# Designing a minibinder against a bacterial adhesin

The target is a bacterial adhesin.

Target sequence: MSLSSGSGDSGSASGTEGQSGADSSVPGRVQSRINVTNDGLDHIGDRHLDSTVNASQFTISESDLTNLLQNPNTVSTPVTRTIQSGNSINYVREVDAGHVVGTDKFNNYQPTSAMTVITDKYGNLVTAFPGKLK

Starting binder: MTKKEKEAFERLADVNPEIYMIIDMYEAKGIDYSVFRRMSDEELKELFKGVSEEDFQELLRLIREFLQ

The two are predicted to dock like this:
């Protein structure tokens, strides 16, 4: 259960949603919401918020990243592609945050305002990292 | 998956952002890279469709070399 409140309300940080999208190829939960899960944040913390790891690194705080991921601009960013992963489909957003969020390993570790955000078919956060795919 | 296999995949991910993304996603889900050994060439091509043909052939070689 994603929250003890048990609410499907879309106006909070809760991970529970009753909404569905109008397009069957992109579930409503994916396009209408990004649920910032503990598992997703833990992975990002281990891989993309730890400067000892050779990866694209966020230079904003975890708190600011959480707010950014739930921002209407982020959520409204159209899903640009899907990735089949075993028995699941994952959905990719390439987001322009409007400000520097981190460094892009694949652009000589230069600052970037872009981030890639990946969710599962329920809109649950899988991972995010600075930079965008070409 | 062996240490050698992990290092080989990581070297490819270091120079290919599409491979990097897929590897990052699998790590986030707790899925071991050995799952690639069970996938057909066609399934791998679809999963890694954003990767250049040259890099994909190297990736495929690594997957098949580490498992028959």
């Amino acid at each position: 259960m994603s929250l003890s409140s048990g609410s499907g309300d879309s106006g909070s940080a809760s991970g529970t949603e009753g909404q569905s999208g109008a397009d069957s190829s992109v579930p409503g939960r994916v396009q209408s919401r990004i649920n910032v899960t503990n598992d997703g944040l833990d992975h990002i913390g281990d891989r993309h918020l730890d400067s000892t790891v050779n990866a694209s690194q966020f230079t904003i705080s975890e708190s600011d990243l959480t707010n950014l991921l739930q921002n209407p601009n982020t959520v409204s960013t159209p899903v640009t592609r899907t990735i089949q992963s075993g028995n699941s489909i994952n959905y990719v957003r390439e987001v322009d945050a409007g400000h520097v969020v981190g460094t892009d390993k694949f652009n000589n570790y230069q600052p970037t305002s872009a981030m890639t955000v990946i969710t599962d078919k329920y809109g649950n956060l899988v991972t995010a990292f600075p930079g965008k795919l070409k | 998956m062996t240490k050698k296999e992990k290092e080989a995949f990581e070297r490819l991910a270091d120079v290919n952002p599409e491979i990097y993304m897929i590897i990052d996603m699998y790590e986030a889900k707790g899925i071991d890279y050995s799952v690639f050994r069970r996938m057909s060439d066609e399934e791998l091509k679809e999963l890694f469709k954003g990767v250049s043909e040259e890099d994909f052939q190297e990736l495929l070689r690594l997957i098949r070399e580490f498992l028959q």

All structures and binding changes here are computed predictions, not laboratory measurements.

## Around the target's Lys105 and Phe106

The first design changes binder Phe9 to Leu, Asn16 to Asp and Tyr20 to Glu. Phe9 sits off the interface and Asn16 grazes the target's Phe106. Tyr20, in the second helix, rests against target His48, Ala55, Lys105, Phe106 and Phe129 and hydrogen-bonds to Ser56's backbone.

These substitutions seem favorable to predicted binding, and the design becomes the running best. Glu20 gives up most of the ring's contacts but forms a salt bridge with target Arg47, suggesting that an acid suits this positively charged neighborhood.

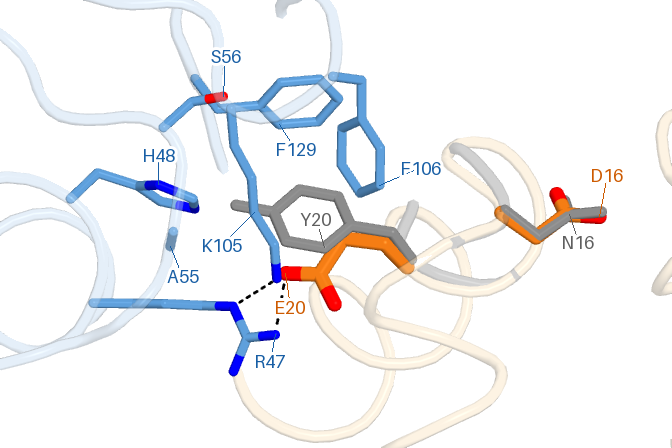
Tyr20 to Glu and Asn16 to Asp near Arg47, Lys105 and Phe106, with old side chains gray, new ones orange and target residues blue. In every panel, a dashed line is a polar contact in that particular model; some don't hold up in repeat predictions, and the text doesn't count them.

Next, binder Val15 goes to Lys, Tyr33 to Trp and Ser52 to Asn. Only Val15 reaches the target, brushing Phe106.

Following these substitutions, predicted binding is enhanced, and all three are carried forward. None makes a new contact, but binder Glu20 gains a salt bridge to target Lys105, so the benefit may be indirect.

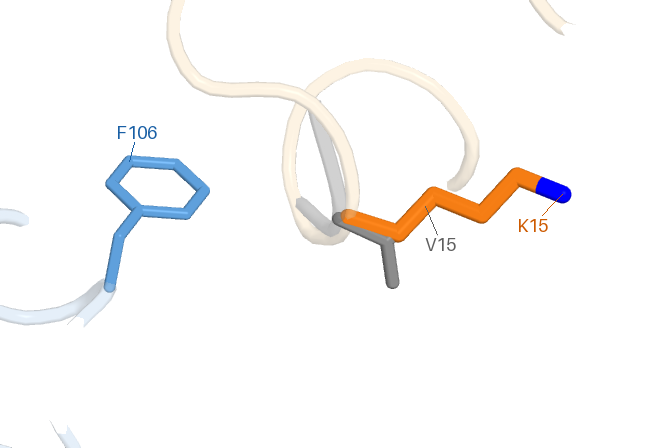
Val15 to Lys beside target Phe106.

Binder Asp14 to His comes with Glu18 to Leu. The two acids form salt bridges with target Lys105 and Arg81, respectively.

This variant reduces modelled binding relative to the running best. His14 hydrogen-bonds to target Lys105 and meets Asn54, while Leu18 touches Leu133. These contacts probably cannot repay the lost charge pairs.

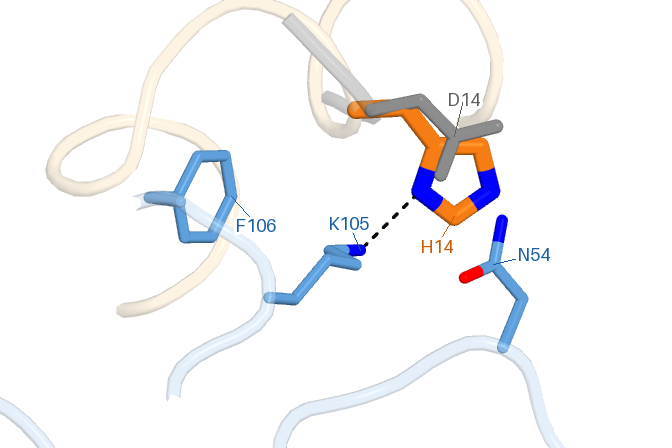
Asp14 to His near target Asn54, Lys105 and Phe106.

## The target's His43, Val126 and Phe106

The fourth design takes binder Ala13 to Leu, Ala28 to Arg and Lys49 to Arg. Ala28 nestles against target His43 and Val126, while Ala13 skims Phe106 and Lys49 skims Thr82.

The set appears strongly unfavorable to predicted binding. Arg28 reaches target Asp39 and Gly40 and hydrogen-bonds to the backbone of Leu125 and Val126, and Arg49 bonds to Thr82's backbone. The added contacts do not explain the drop, though position 28 may be short of room.

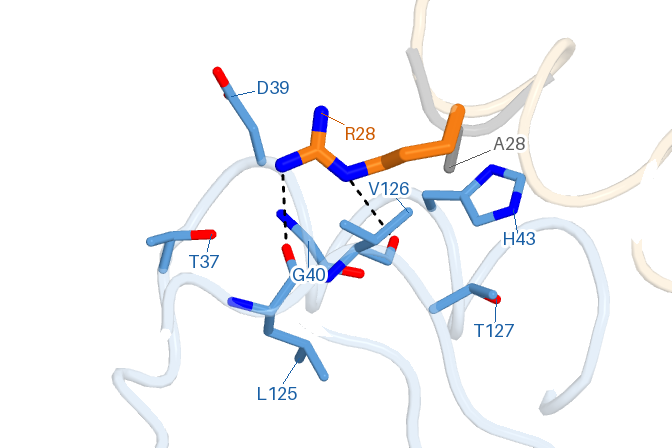
Ala28 to Arg among target Asp39, His43, Leu125 and Val126.

Binder Glu20 to Ile is paired with Ala28 to Met, replacing the partner of target Arg47 and Lys105 and the methyl group beside His43 and Val126.

Afterward, predicted binding is greatly reduced, and the binder has no reliable placement. Lost charge, added bulk or both could be responsible.

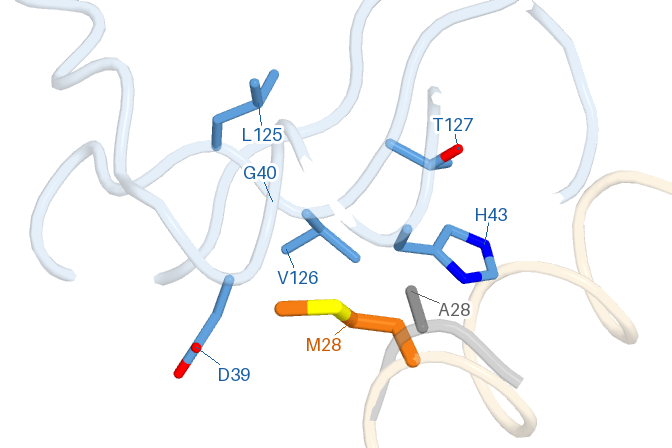
Ala28 to Met near target His43 and Val126.

Now binder Leu9 returns to Phe, Lys15 goes to Leu and Phe66 to Glu. Only Lys15 touches the target, lightly, at Phe106.

The computed effect is weaker binding. None of the new residues holds a contact, and binder Asp24 loses a salt bridge to target Arg47. Perhaps charge in place of the hydrophobic Phe66 unsettles the binder's fold.

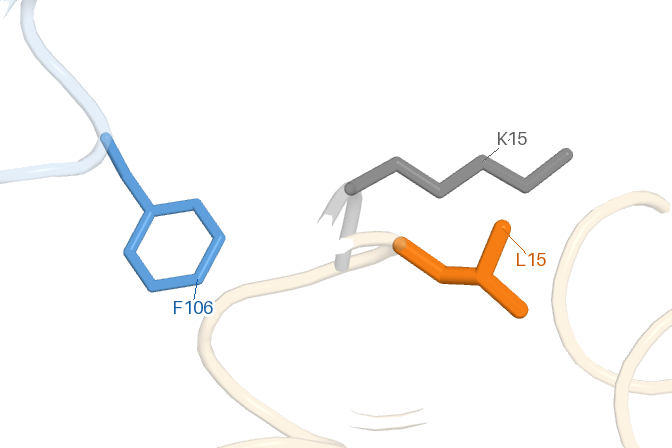
Lys15 to Leu beside target Phe106.

Binder Pro17, which leans on target Phe106, becomes Val, and Ala28, beside His43 and Val126, becomes His.

The pair seems highly unfavorable to modelled binding. Val17 adds target Phe129 and Leu133, and His28 adds Asp39 and a hydrogen bond to Val126's backbone, but binder Lys29 loses its bond to target Asn90. Bulk at 28 is again a suspect, as is losing a proline that may shape the start of the helix.

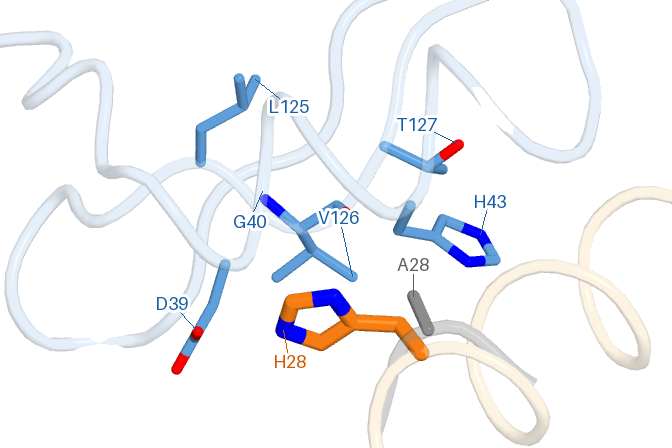
Ala28 to His near target Asp39, His43 and Val126.

## The target's strands and Arg47

The eighth design changes binder Tyr26 to Phe, Glu46 to Val and Gly50 to Arg. Tyr26 hydrogen-bonds to target Ser85, while Glu46 and Gly50 lie at the fringes of Gln84 and Arg81.

Following these substitutions, predicted binding is essentially unaltered, and the running best stays. Phe26 loses the hydrogen bond, and Arg50 lies against the like-charged target Arg81. These positions may be tolerant, or the effects may cancel.

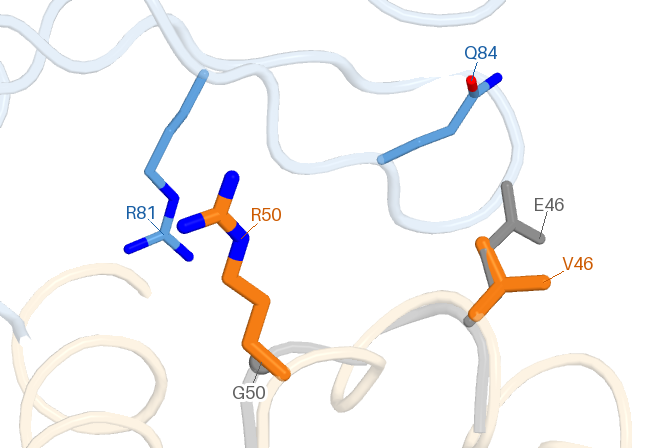
Gly50 to Arg and Glu46 to Val beside target Arg81 and Gln84.

Binder Glu20 goes to Asp, Met25 to Gln and Lys29 to Leu. Glu20 bridges target Arg47 and Lys105, Met25 covers Ile83, Asn90 and Ile118, and Lys29 hydrogen-bonds to Ser88 and Asn90.

This variant lowers predicted binding. The shorter Asp20 keeps target Arg47 but misses Lys105, Gln25 trades Ile118 for polar contacts, and Leu29 cannot make lysine's hydrogen bonds. Each could contribute.

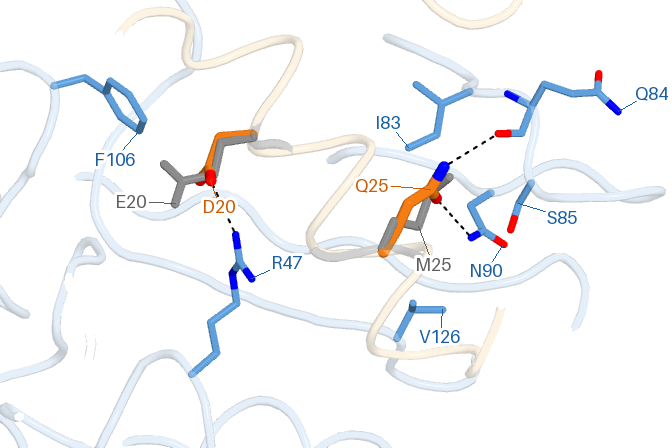
Met25 to Gln and Glu20 to Asp, with target Arg47, Ile83, Gln84 and Asn90.

Binder Glu18 and Asp24 both become Tyr. Glu18 pairs with target Arg81, while Asp24 pairs with Arg47 and hydrogen-bonds to His43, His48 and Thr127.

The substitutions appear favorable to computed binding, making this the running best. Tyr18 spreads across target Arg81, Leu133 and Lys134, and Tyr24 lies on Arg47, keeping a backbone hydrogen bond to His43. Binder Met21 also gains target Arg81 and Val92. Aromatic rings sit well against long basic side chains, which may outweigh the lost salt bridges.

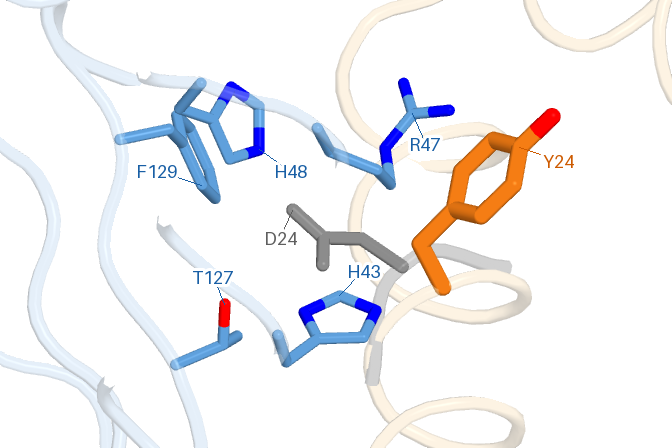
Asp24 to Tyr among target His43, Arg47, His48 and Thr127.

## The binder's Asp14 and its neighbors

The eleventh design takes binder Asp14 to Phe, Ala28 to Leu and Lys49 to Phe. Asp14 pairs with target Lys105, Ala28 meets His43 and Val126, and Lys49 rests on Arg81, with a backbone hydrogen bond.

With these changes, predicted binding falls sharply, leaving no dependable structure of the complex. Both a lost salt bridge and crowding at 28 are plausible causes.

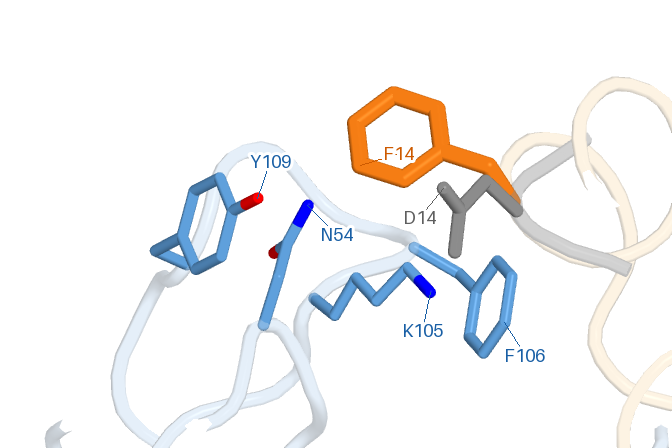
Asp14 to Phe near target Asn54, Lys105 and Phe106.

Binder Asp14 to Glu and Glu20 to Asp alter the acids serving target Lys105 and, for Glu20, Arg47. They come with Phe48 to Pro, at a binder position that grazes target Arg81.

This variant greatly reduces modelled binding, and its docking is uncertain. The charges are preserved, so their reach may matter, or proline may disrupt the fourth helix.

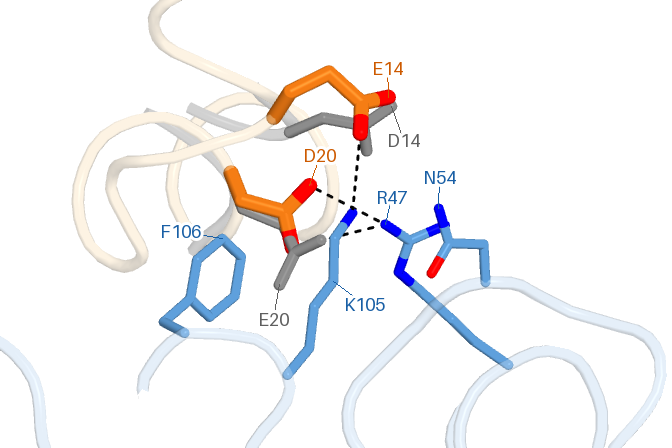
Glu20 to Asp and Asp14 to Glu near target Arg47 and Lys105.

## The hydrophobic center and its rim

Binder Asp14 goes to Ile, Met21 to Phe and Ile22 to Val. Asp14 pairs with target Lys105, Ile22 touches Ile83, and Met21 lies among Arg81, Ile83, Val92, Ile118, Phe129 and Leu133.

The combination seems very unfavorable to predicted binding, and no clear binding mode emerges. A rigid ring may fit poorly where methionine can bend, although the salt bridge is also removed.

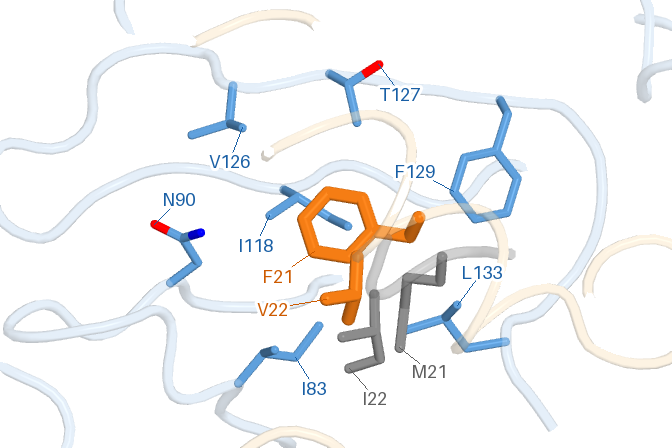
Met21 to Phe and Ile22 to Val near target Ile83, Ile118 and Phe129.

Next come binder Glu20 to Leu, Ile22 to Leu and Leu47 to Phe. Glu20 bridges target Arg47 and Lys105, Ile22 meets Ile83, and Leu47 makes a backbone hydrogen bond with Arg81.

Following these substitutions, computed binding is much reduced, with no trustworthy placement. As with Ile20, a hydrocarbon between positive charges is a likely contributor.

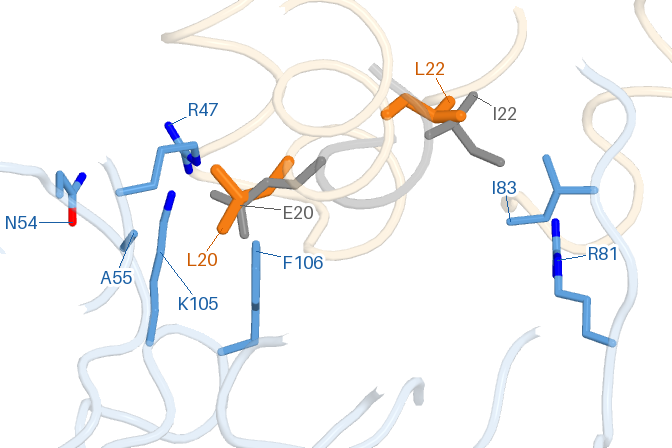
Glu20 to Leu and Ile22 to Leu, laid onto the earlier design's pose, near target Arg47, Ile83 and Lys105.

Binder Pro17 becomes Gln, Met21 becomes Ile and Phe48 becomes Tyr. They respectively touch target Phe106, fill the hydrophobic patch around Ile118 and brush Arg81.

The predicted effect is far weaker binding, and the complex is left unresolved. Branched isoleucine may lack methionine's reach, and proline's rigidity may be missed.

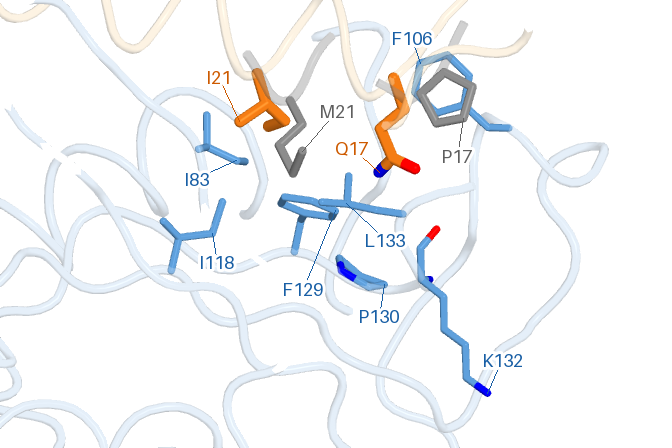
Met21 to Ile and Pro17 to Gln near target Phe106, Ile118 and Phe129.

Binder Lys29 to Glu accompanies Phe48 to Arg. Lys29 hydrogen-bonds to target Ser85 and Asn90, and Phe48 lies just within reach of Arg81.

The pair appears strongly unfavorable to modelled binding. Glu29 keeps both bonds, but Arg48 makes no lasting contact and binder Met21 slips away from target Arg81 and Val92. Phe48 may support the fold, though the charge reversal could also matter.

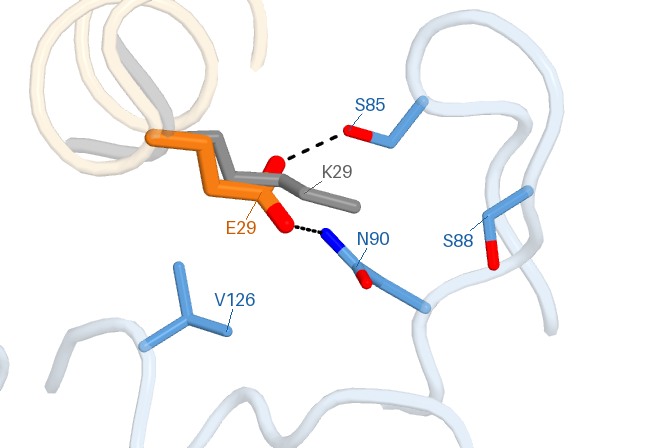
Lys29 to Glu near target Ser85, Ser88 and Asn90.

## What this target wants

The tenth design is the overall best, with a confidently modelled interface and far better predicted binding than the start. It carries Leu9, Lys15, Asp16, Tyr18, Glu20, Tyr24, Trp33 and Asn52.

Final binder: MTKKEKEALERLADKDPYIEMIIYMYEAKGIDWSVFRRMSDEELKELFKGVNEEDFQELLRLIREFLQ

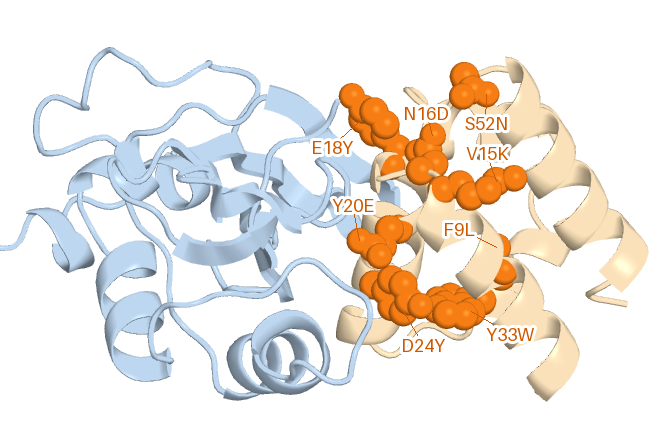
The final complex, with the target pale blue, the binder pale orange and substituted side chains as orange spheres.

No substitution was tested alone, so individual preferences are inferences. The predictions favor an interface carried by the binder's second helix, with flexible, hydrophobic Met21 and Met25, alongside Ile22, covering the target's patch around Ile83 and Ile118. Around that center, they favor binder Asp14 and Glu20 for the target's Lys105 and Arg47, and tyrosines at 18 and 24 against its Arg81 and Arg47. Binder Pro17 suits target Phe106, small Ala28 suits His43 and Val126, and Lys29 supplies hydrogen bonds to Ser85 and Asn90.

The predictions argue against enlarging binder Ala28, making positions 14 or 20 hydrophobic, shortening Glu20, or replacing Pro17, Met21 or Phe48. Extra contacts alone do not guarantee better predicted binding.